The target is the Tick transposon protein from Caligus rogercresseyi.

Target sequence: MEETREEACSLTAFKAPAFCHQDPKMWFDILEIMFKSNNIKKSGIRFSHATGLLPTDVLCKVSDVISRLGDSDTPYEVLKNAILERSQVTLTARFRSY

Starting minibinder: SARAEFERLLFEDEELKELFEFAGLSEEQFERLLDLLMQAKESGGYSPESIRAKAMAFIIAEIFEGEDSEDPDEREKARRAKRGFRARRRLQ

The two are predicted to dock like this:
């Protein structure tokens, strides 16, 4: 029975690196590898893990987005995109090149 | 005393107070939030904006975890909270 060993390690206690301010994209890439390794697939659960790992100053930069995610079907993806977007240079400069 | 200050900060914000009310968090969930905020103290997360952001993220994460709960009462509580979010969005 495989449940007993997973009960010991499945309670959100996976080893993720500390958030990387210098390369947030890499941090999310690593986090998603760990989600897959632990069979964490639902967006809401990924959101819960990510917000538990993110520094408060990063969360503060996207708090307006977070406040509107309570009924989202894809809260993790929206959070990730908002963080990556606001961790870059000005959005206007980026969007002009498209 | 630091705990009491965190409690005052959390409930002076009308948006957070509303989120707590319709999220229906248990006393145990609230205690976990206070513990997390006290841990953030060591990382310099004392500003009202930082504390507010962490609290908001925690409340919303608990709703999503409740939606995935094996307990049908917890799932229903989470769905009710999500309906509150939907209604709130119409008022913006």
């Amino acid at each position: 029975m495989e449940e007993t060993r997973e009960e010991a390690c499945s309670l959100t206690a996976f080893k993720a690196p500390a958030f990387c301010h210098q390369d947030p994209k890499m941090w999310f890439d690593i986090l998603e590898i760990m989600f897959k390794s632990n069979n964490i697939k639902k967006s809401g659960i990924r959101f819960s893990h990510a917000t538990g790992l993110l520094p408060t100053d990063v969360l503060c930069k996207v708090s307006d987005v977070i406040s509107r995610l309570g009924d989202s079907d894809t809260p993790y993806e929206v959070l990730k995109n908002a963080i990556l977007e606001r961790s870059q240079v000005t959005l206007t400069a980026r969007f002009r090149s498209y | 005393s630091a705990r009491a200050e965190f409690e005052r900060l959390l409930f002076e914000d009308e948006e957070l107070k509303e989120l707590f009310e319709f999220a229906g968090l248990s006393e145990e969930q609230f205690e976990r939030l206070l513990d997390l905020l006290m841990q953030a103290k060591e990382s310099g997360g004392y500003s009202p904006e930082s504390i507010r952001a962490k609290a908001m993220a925690f409340i919303i994460a608990e709703i999503f975890e409740g939606e995935d709960s094996e307990d049908p009462d917890e799932r229903e509580k989470a769905r009710r909270a999500k309906r509150g979010f939907r209604a709130r969005r119409r008022l913006q």

All structures and binding outcomes here are computed predictions, not measurements.

## Mutant 1: A4S+F64R

Binder A4 has no steady target contact, while F64 rests against target G44, F47, L69, G70 and P75. The mutant is predicted to bind far worse and is dropped. No reliable pose emerges, possibly because a long, charged arginine suits this largely nonpolar pocket poorly.

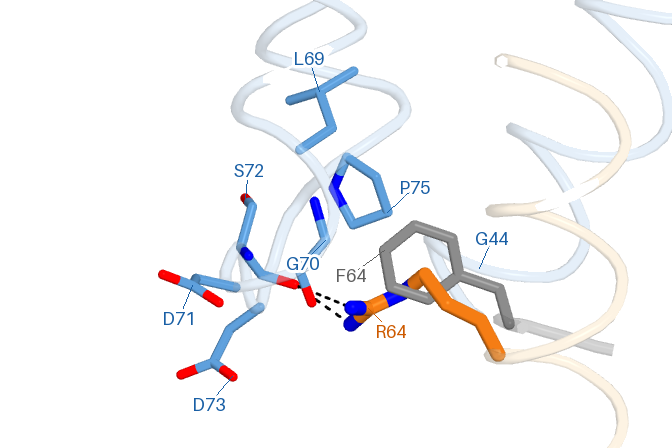
F64R near target G44, L69, G70 and P75, with the old side chain gray, the new one orange and target residues blue. Only one of the repeated predictions is pictured each time, with dashes for its possible hydrogen bonds; some don't hold up in repeat predictions, and the text doesn't count them.

## Mutant 2: A40L+A53P

Binder A40 grazes target T56, and A53 sits against target L59 and C60. Predicted affinity is essentially unchanged, and neither swap is kept. L40 still only grazes T56, while P53 retains both contacts and adds target S63, suggesting that a compact nonpolar residue fits here.

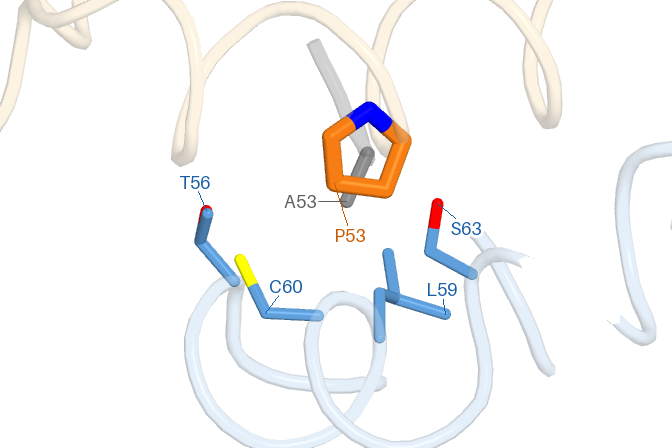
A53P beside target T56, L59, C60 and S63.

## Mutant 3: M56E+R89Y

Binder M56 lies against target I66 and S67, and R89 forms a salt bridge with target D71. The pair is predicted to impair binding severely and is discarded. E56 loses I66, and Y89 trades the bridge for contacts with target S67 and R68, including a backbone hydrogen bond. These probably cannot replace the lost hydrophobic contact and charge pair.

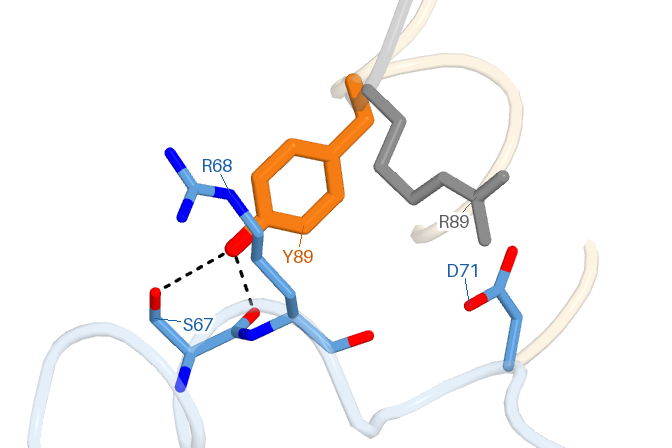
R89Y with target S67, R68 and D71.

## Mutant 4: A57E+A61R

Binder A57 touches target T51 and I66, and A61 touches target F47 and S48. Predicted affinity is much lower, so both alanines stay. The complex cannot be modeled with confidence, plausibly because long, charged side chains do not fit where methyl groups lay.

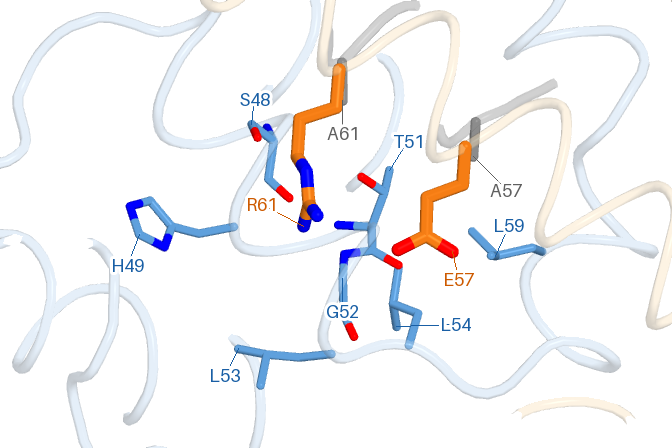
A57E+A61R overlaid on the earlier pose, near target S48, T51, L54 and L59.

## Mutant 5: A61L+E65Q

Binder A61 faces target F47 and S48, and E65 hydrogen-bonds to that serine. These swaps are predicted to destabilize the complex greatly and are rejected. No dependable pose results. Glutamine can still hydrogen-bond, so crowding by leucine is the likelier cause.

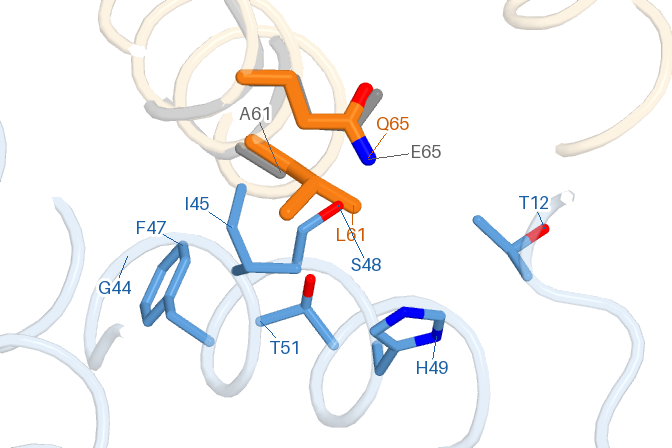
A61L+E65Q overlaid on the earlier pose, near target I45, F47, S48 and T51.

## Mutant 6: R86Y+R89N

Both binder arginines form salt bridges with target D71. The mutant is predicted to bind worse and is set aside. Y86 lies along target S67 to G70 and hydrogen-bonds to the backbone of target I66, while N89 makes no lasting contact. Losing both bridges probably outweighs these gains.

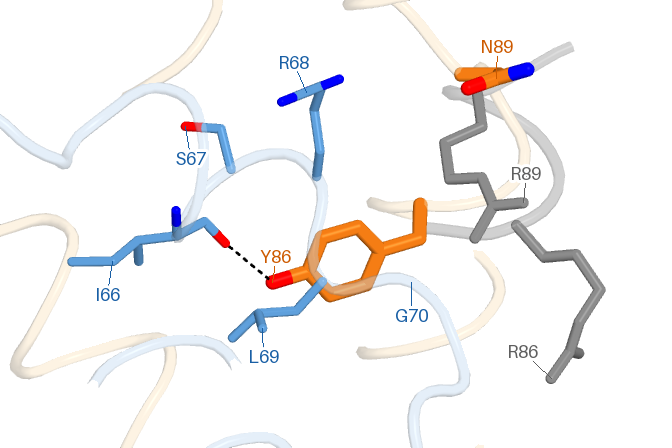
R86Y+R89N beside target I66 to G70, with the earlier binder overlaid on the new pose.

## Mutant 7: A61I+R86E

Binder A61 meets target F47 and S48, and R86 pairs with target D71. Predicted affinity falls sharply, and the swaps are not retained. The pose is uncertain, but isoleucine may crowd the target helix, and glutamate may repel D71.

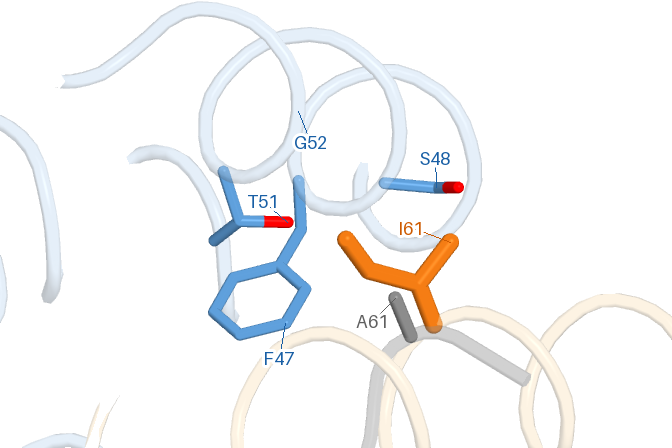
A61I overlaid on the earlier pose, near target F47, S48, T51 and G52.

## Mutant 8: A61L+F85I

Binder A61 contacts target F47 and S48, while F85 covers target G70. The combination is predicted to impair binding strongly and is dropped. Again no trustworthy pose appears. The swap shared with mutant 5 casts suspicion on leucine, though it is never tested alone.

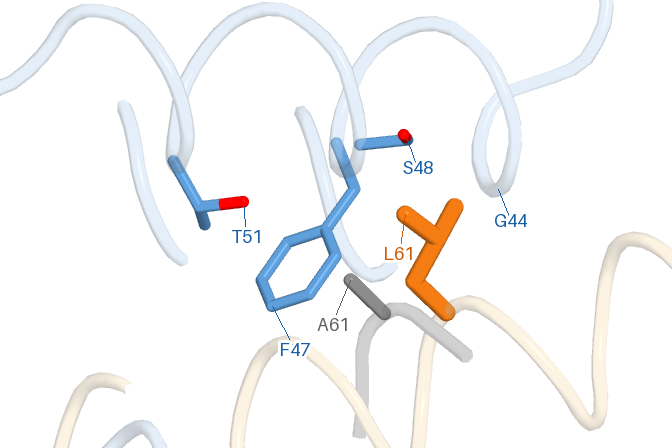
A61L near target G44, F47, S48 and T51.

## Mutant 9: A53G+E65R

Binder A53 rests on target L59 and C60, and E65 hydrogen-bonds to target S48. Predicted affinity is lower, so neither swap carries forward. G53 only brushes target S63, and R65 only brushes target I45 and S48. The lost packing and side-chain hydrogen bond may both contribute, despite a new bond from the binder's A61 backbone to S48.

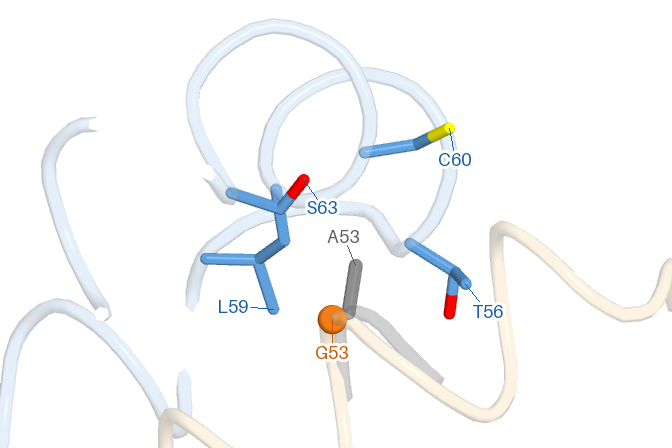
A53G beside target T56, L59, C60 and S63.

## Mutant 10: G45A+A61M

Binder G45, in a loop, skims target T56, and A61 abuts target F47 and S48. The mutant is predicted to bind much worse and is discarded. Like every mutant that enlarges A61, it lacks a credible pose, suggesting that even flexible methionine is too large.

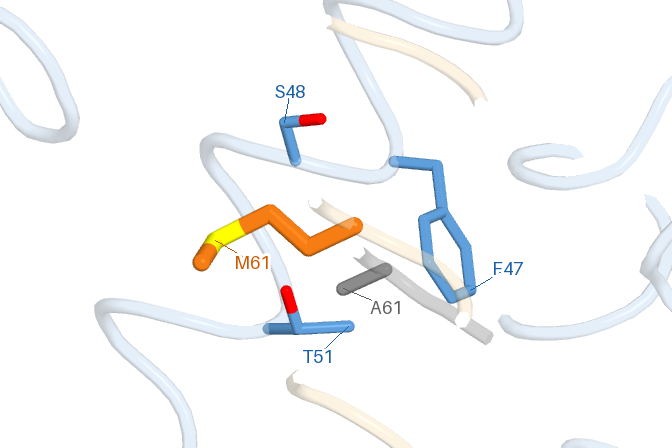
A61M near target F47, S48 and T51.

## Mutant 11: A40L+F85M

Binder A40 lightly touches target T56, and F85 lies over target G70. Together the swaps are predicted to improve binding, making this the best design so far. L40 now packs against T56 and M85 keeps G70, although binder K54 loses its T56 contact and its hydrogen bond to the target T51 backbone. Better nonpolar packing may explain the gain, but A40L brought no net benefit alongside A53P, so neither swap earns sole credit.

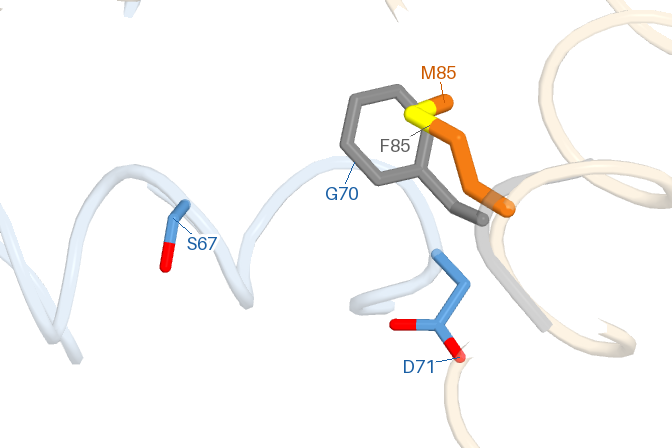
F85M with target S67, G70 and D71.

## Mutant 12: A57S+F64Q

Binder A57 contacts target T51 and I66, and F64 fills the pocket of target G44, F47, L69, G70 and P75. Predicted affinity is about level with the best design so far, and the swaps are not adopted. S57 keeps only T51. Q64 touches G44 and P75 and hydrogen-bonds to the backbone of target L69, G70 and S72, which may offset the lost aromatic packing.

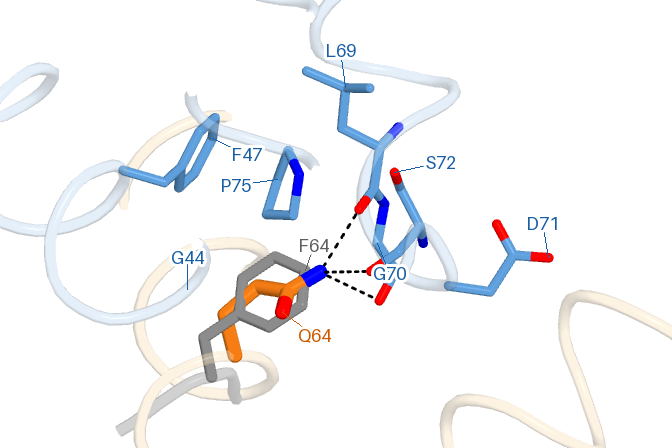
F64Q among target G44, F47, L69, G70, S72 and P75.

## Mutant 13: E65Q+D68Q

Binder E65 hydrogen-bonds to target S48, while D68 touches target I45 and forms a salt bridge with target K42. Swapping both is predicted to destabilize the complex, so the acids stay. The glutamines preserve the packing and hydrogen bond, leaving the lost bridge as the likeliest cause.

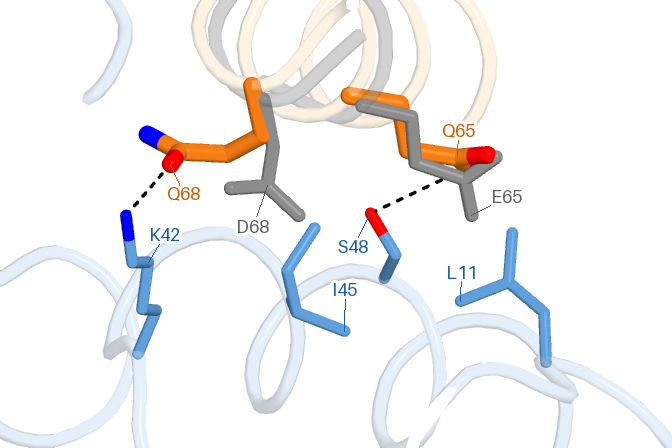
E65Q+D68Q with target K42, I45 and S48.

## Mutant 14: K54A+I60K

Binder K54 now only skims target T51, L54, T56 and L59, while I60 sits against target F47 and I66. Predicted affinity is far lower, and the mutant is rejected. No convincing pose forms, perhaps because lysine brings a charge into the hydrophobic center of the interface.

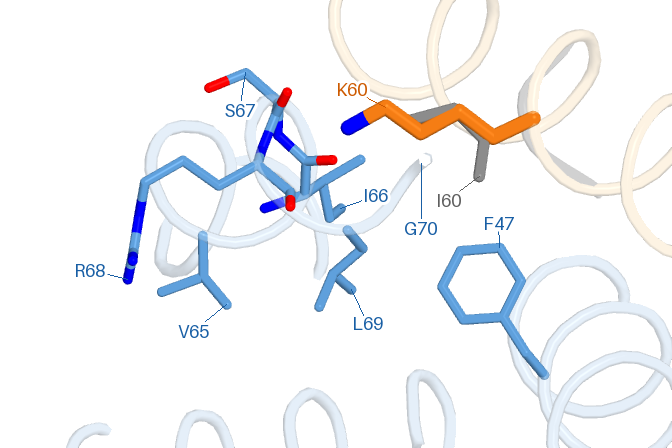
I60K overlaid on the earlier pose, near target F47, I66 and L69.

## Mutant 15: A61G+G84I

Binder A61 leans on target F47 and S48, and G84 has no stable target contact. This pair is predicted to impair binding and is left behind. G61 hardly reaches either residue, and I84 gains no contact. Alanine's methyl group probably supplies useful packing, and glycine may also loosen the helix.

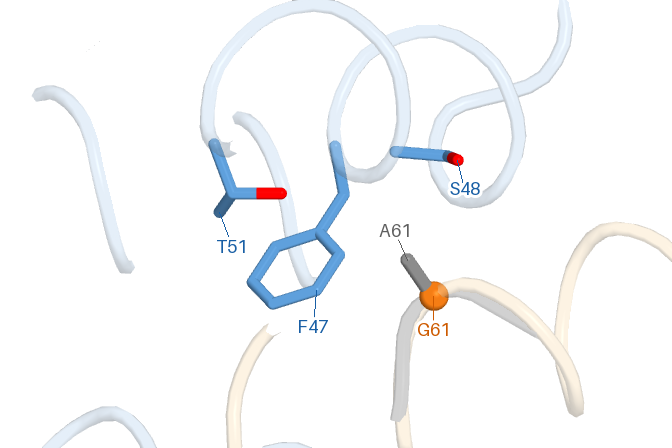
A61G beside target F47, S48 and T51.

## Mutant 16: E15Y+K82S

Binder E15 hydrogen-bonds to target S67, and K82 lies against target G70 and D71. The mutant is predicted to bind far worse and is not kept. Y15 and S82 hydrogen-bond to the backbones of S67 and G70, respectively, but binder A57 loses target I66 and binder M85 loses G70. That lost packing, and the removal of a positive charge near D71, may be responsible.

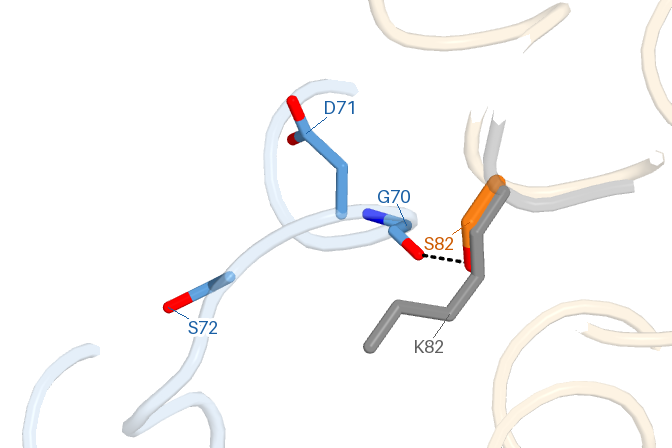
K82S with target G70, D71 and S72.

## Mutant 17: E15T+L36E

Binder E15 forms a hydrogen bond with target S67, while L36 makes no consistent target contact. Predicted affinity is higher, and this becomes the best design so far. T15 only grazes S67 and E36 has no steady contact, so their own contacts do not explain the gain. Binder A57 newly meets target L59 and binder I60 meets target G70, hinting at a small shift in fit.

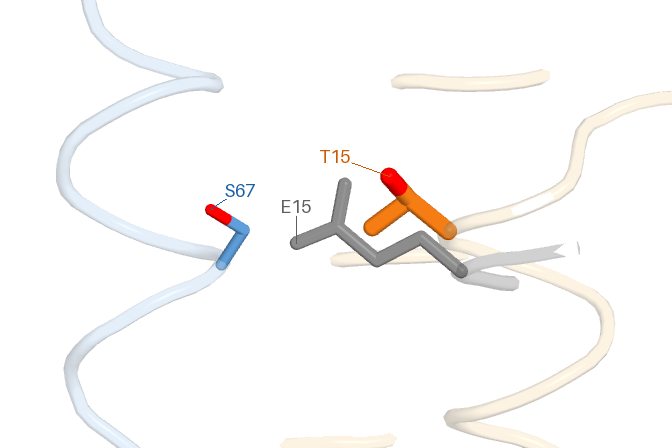
E15T beside target S67.

## Final design and target preferences

The best design overall is mutant 17, which carries E15T+L36E+A40L+F85M and is predicted to bind far better than the starting design.

Final sequence: SARAEFERLLFEDETLKELFEFAGLSEEQFERLLDELMQLKESGGYSPESIRAKAMAFIIAEIFEGEDSEDPDEREKARRAKRGMRARRRLQ

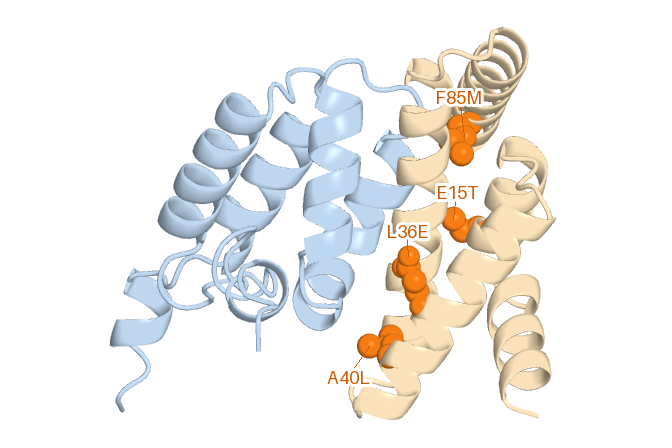
The final complex, with the target pale blue, the binder pale orange and side chains that differ from the start as orange spheres.

The predictions favor keeping the binder's fourth helix closely fitted to the target, though paired swaps leave individual effects uncertain. Along it, they favor compact residues at 53 and 57, hydrophobic ones at 56 and 60, and alanine at 61, facing target F47 and S48. Position 64 takes phenylalanine, or apparently a glutamine that bonds to the target backbone.

Around this core, they favor a hydrogen-bond partner for target S48 at binder position 65, an acid at 68 for target K42, and positive side chains at 82, 86 and 89 near target D71. The predicted gains come from peripheral pairs: binder L40 with M85, against target T56 and G70, and binder T15 with E36.

The changes to avoid in the binder are bulk at 61, glycine at 53 or 61, charge at 56, 57, 60 or 64, and loss of the salt bridges to target K42 and D71.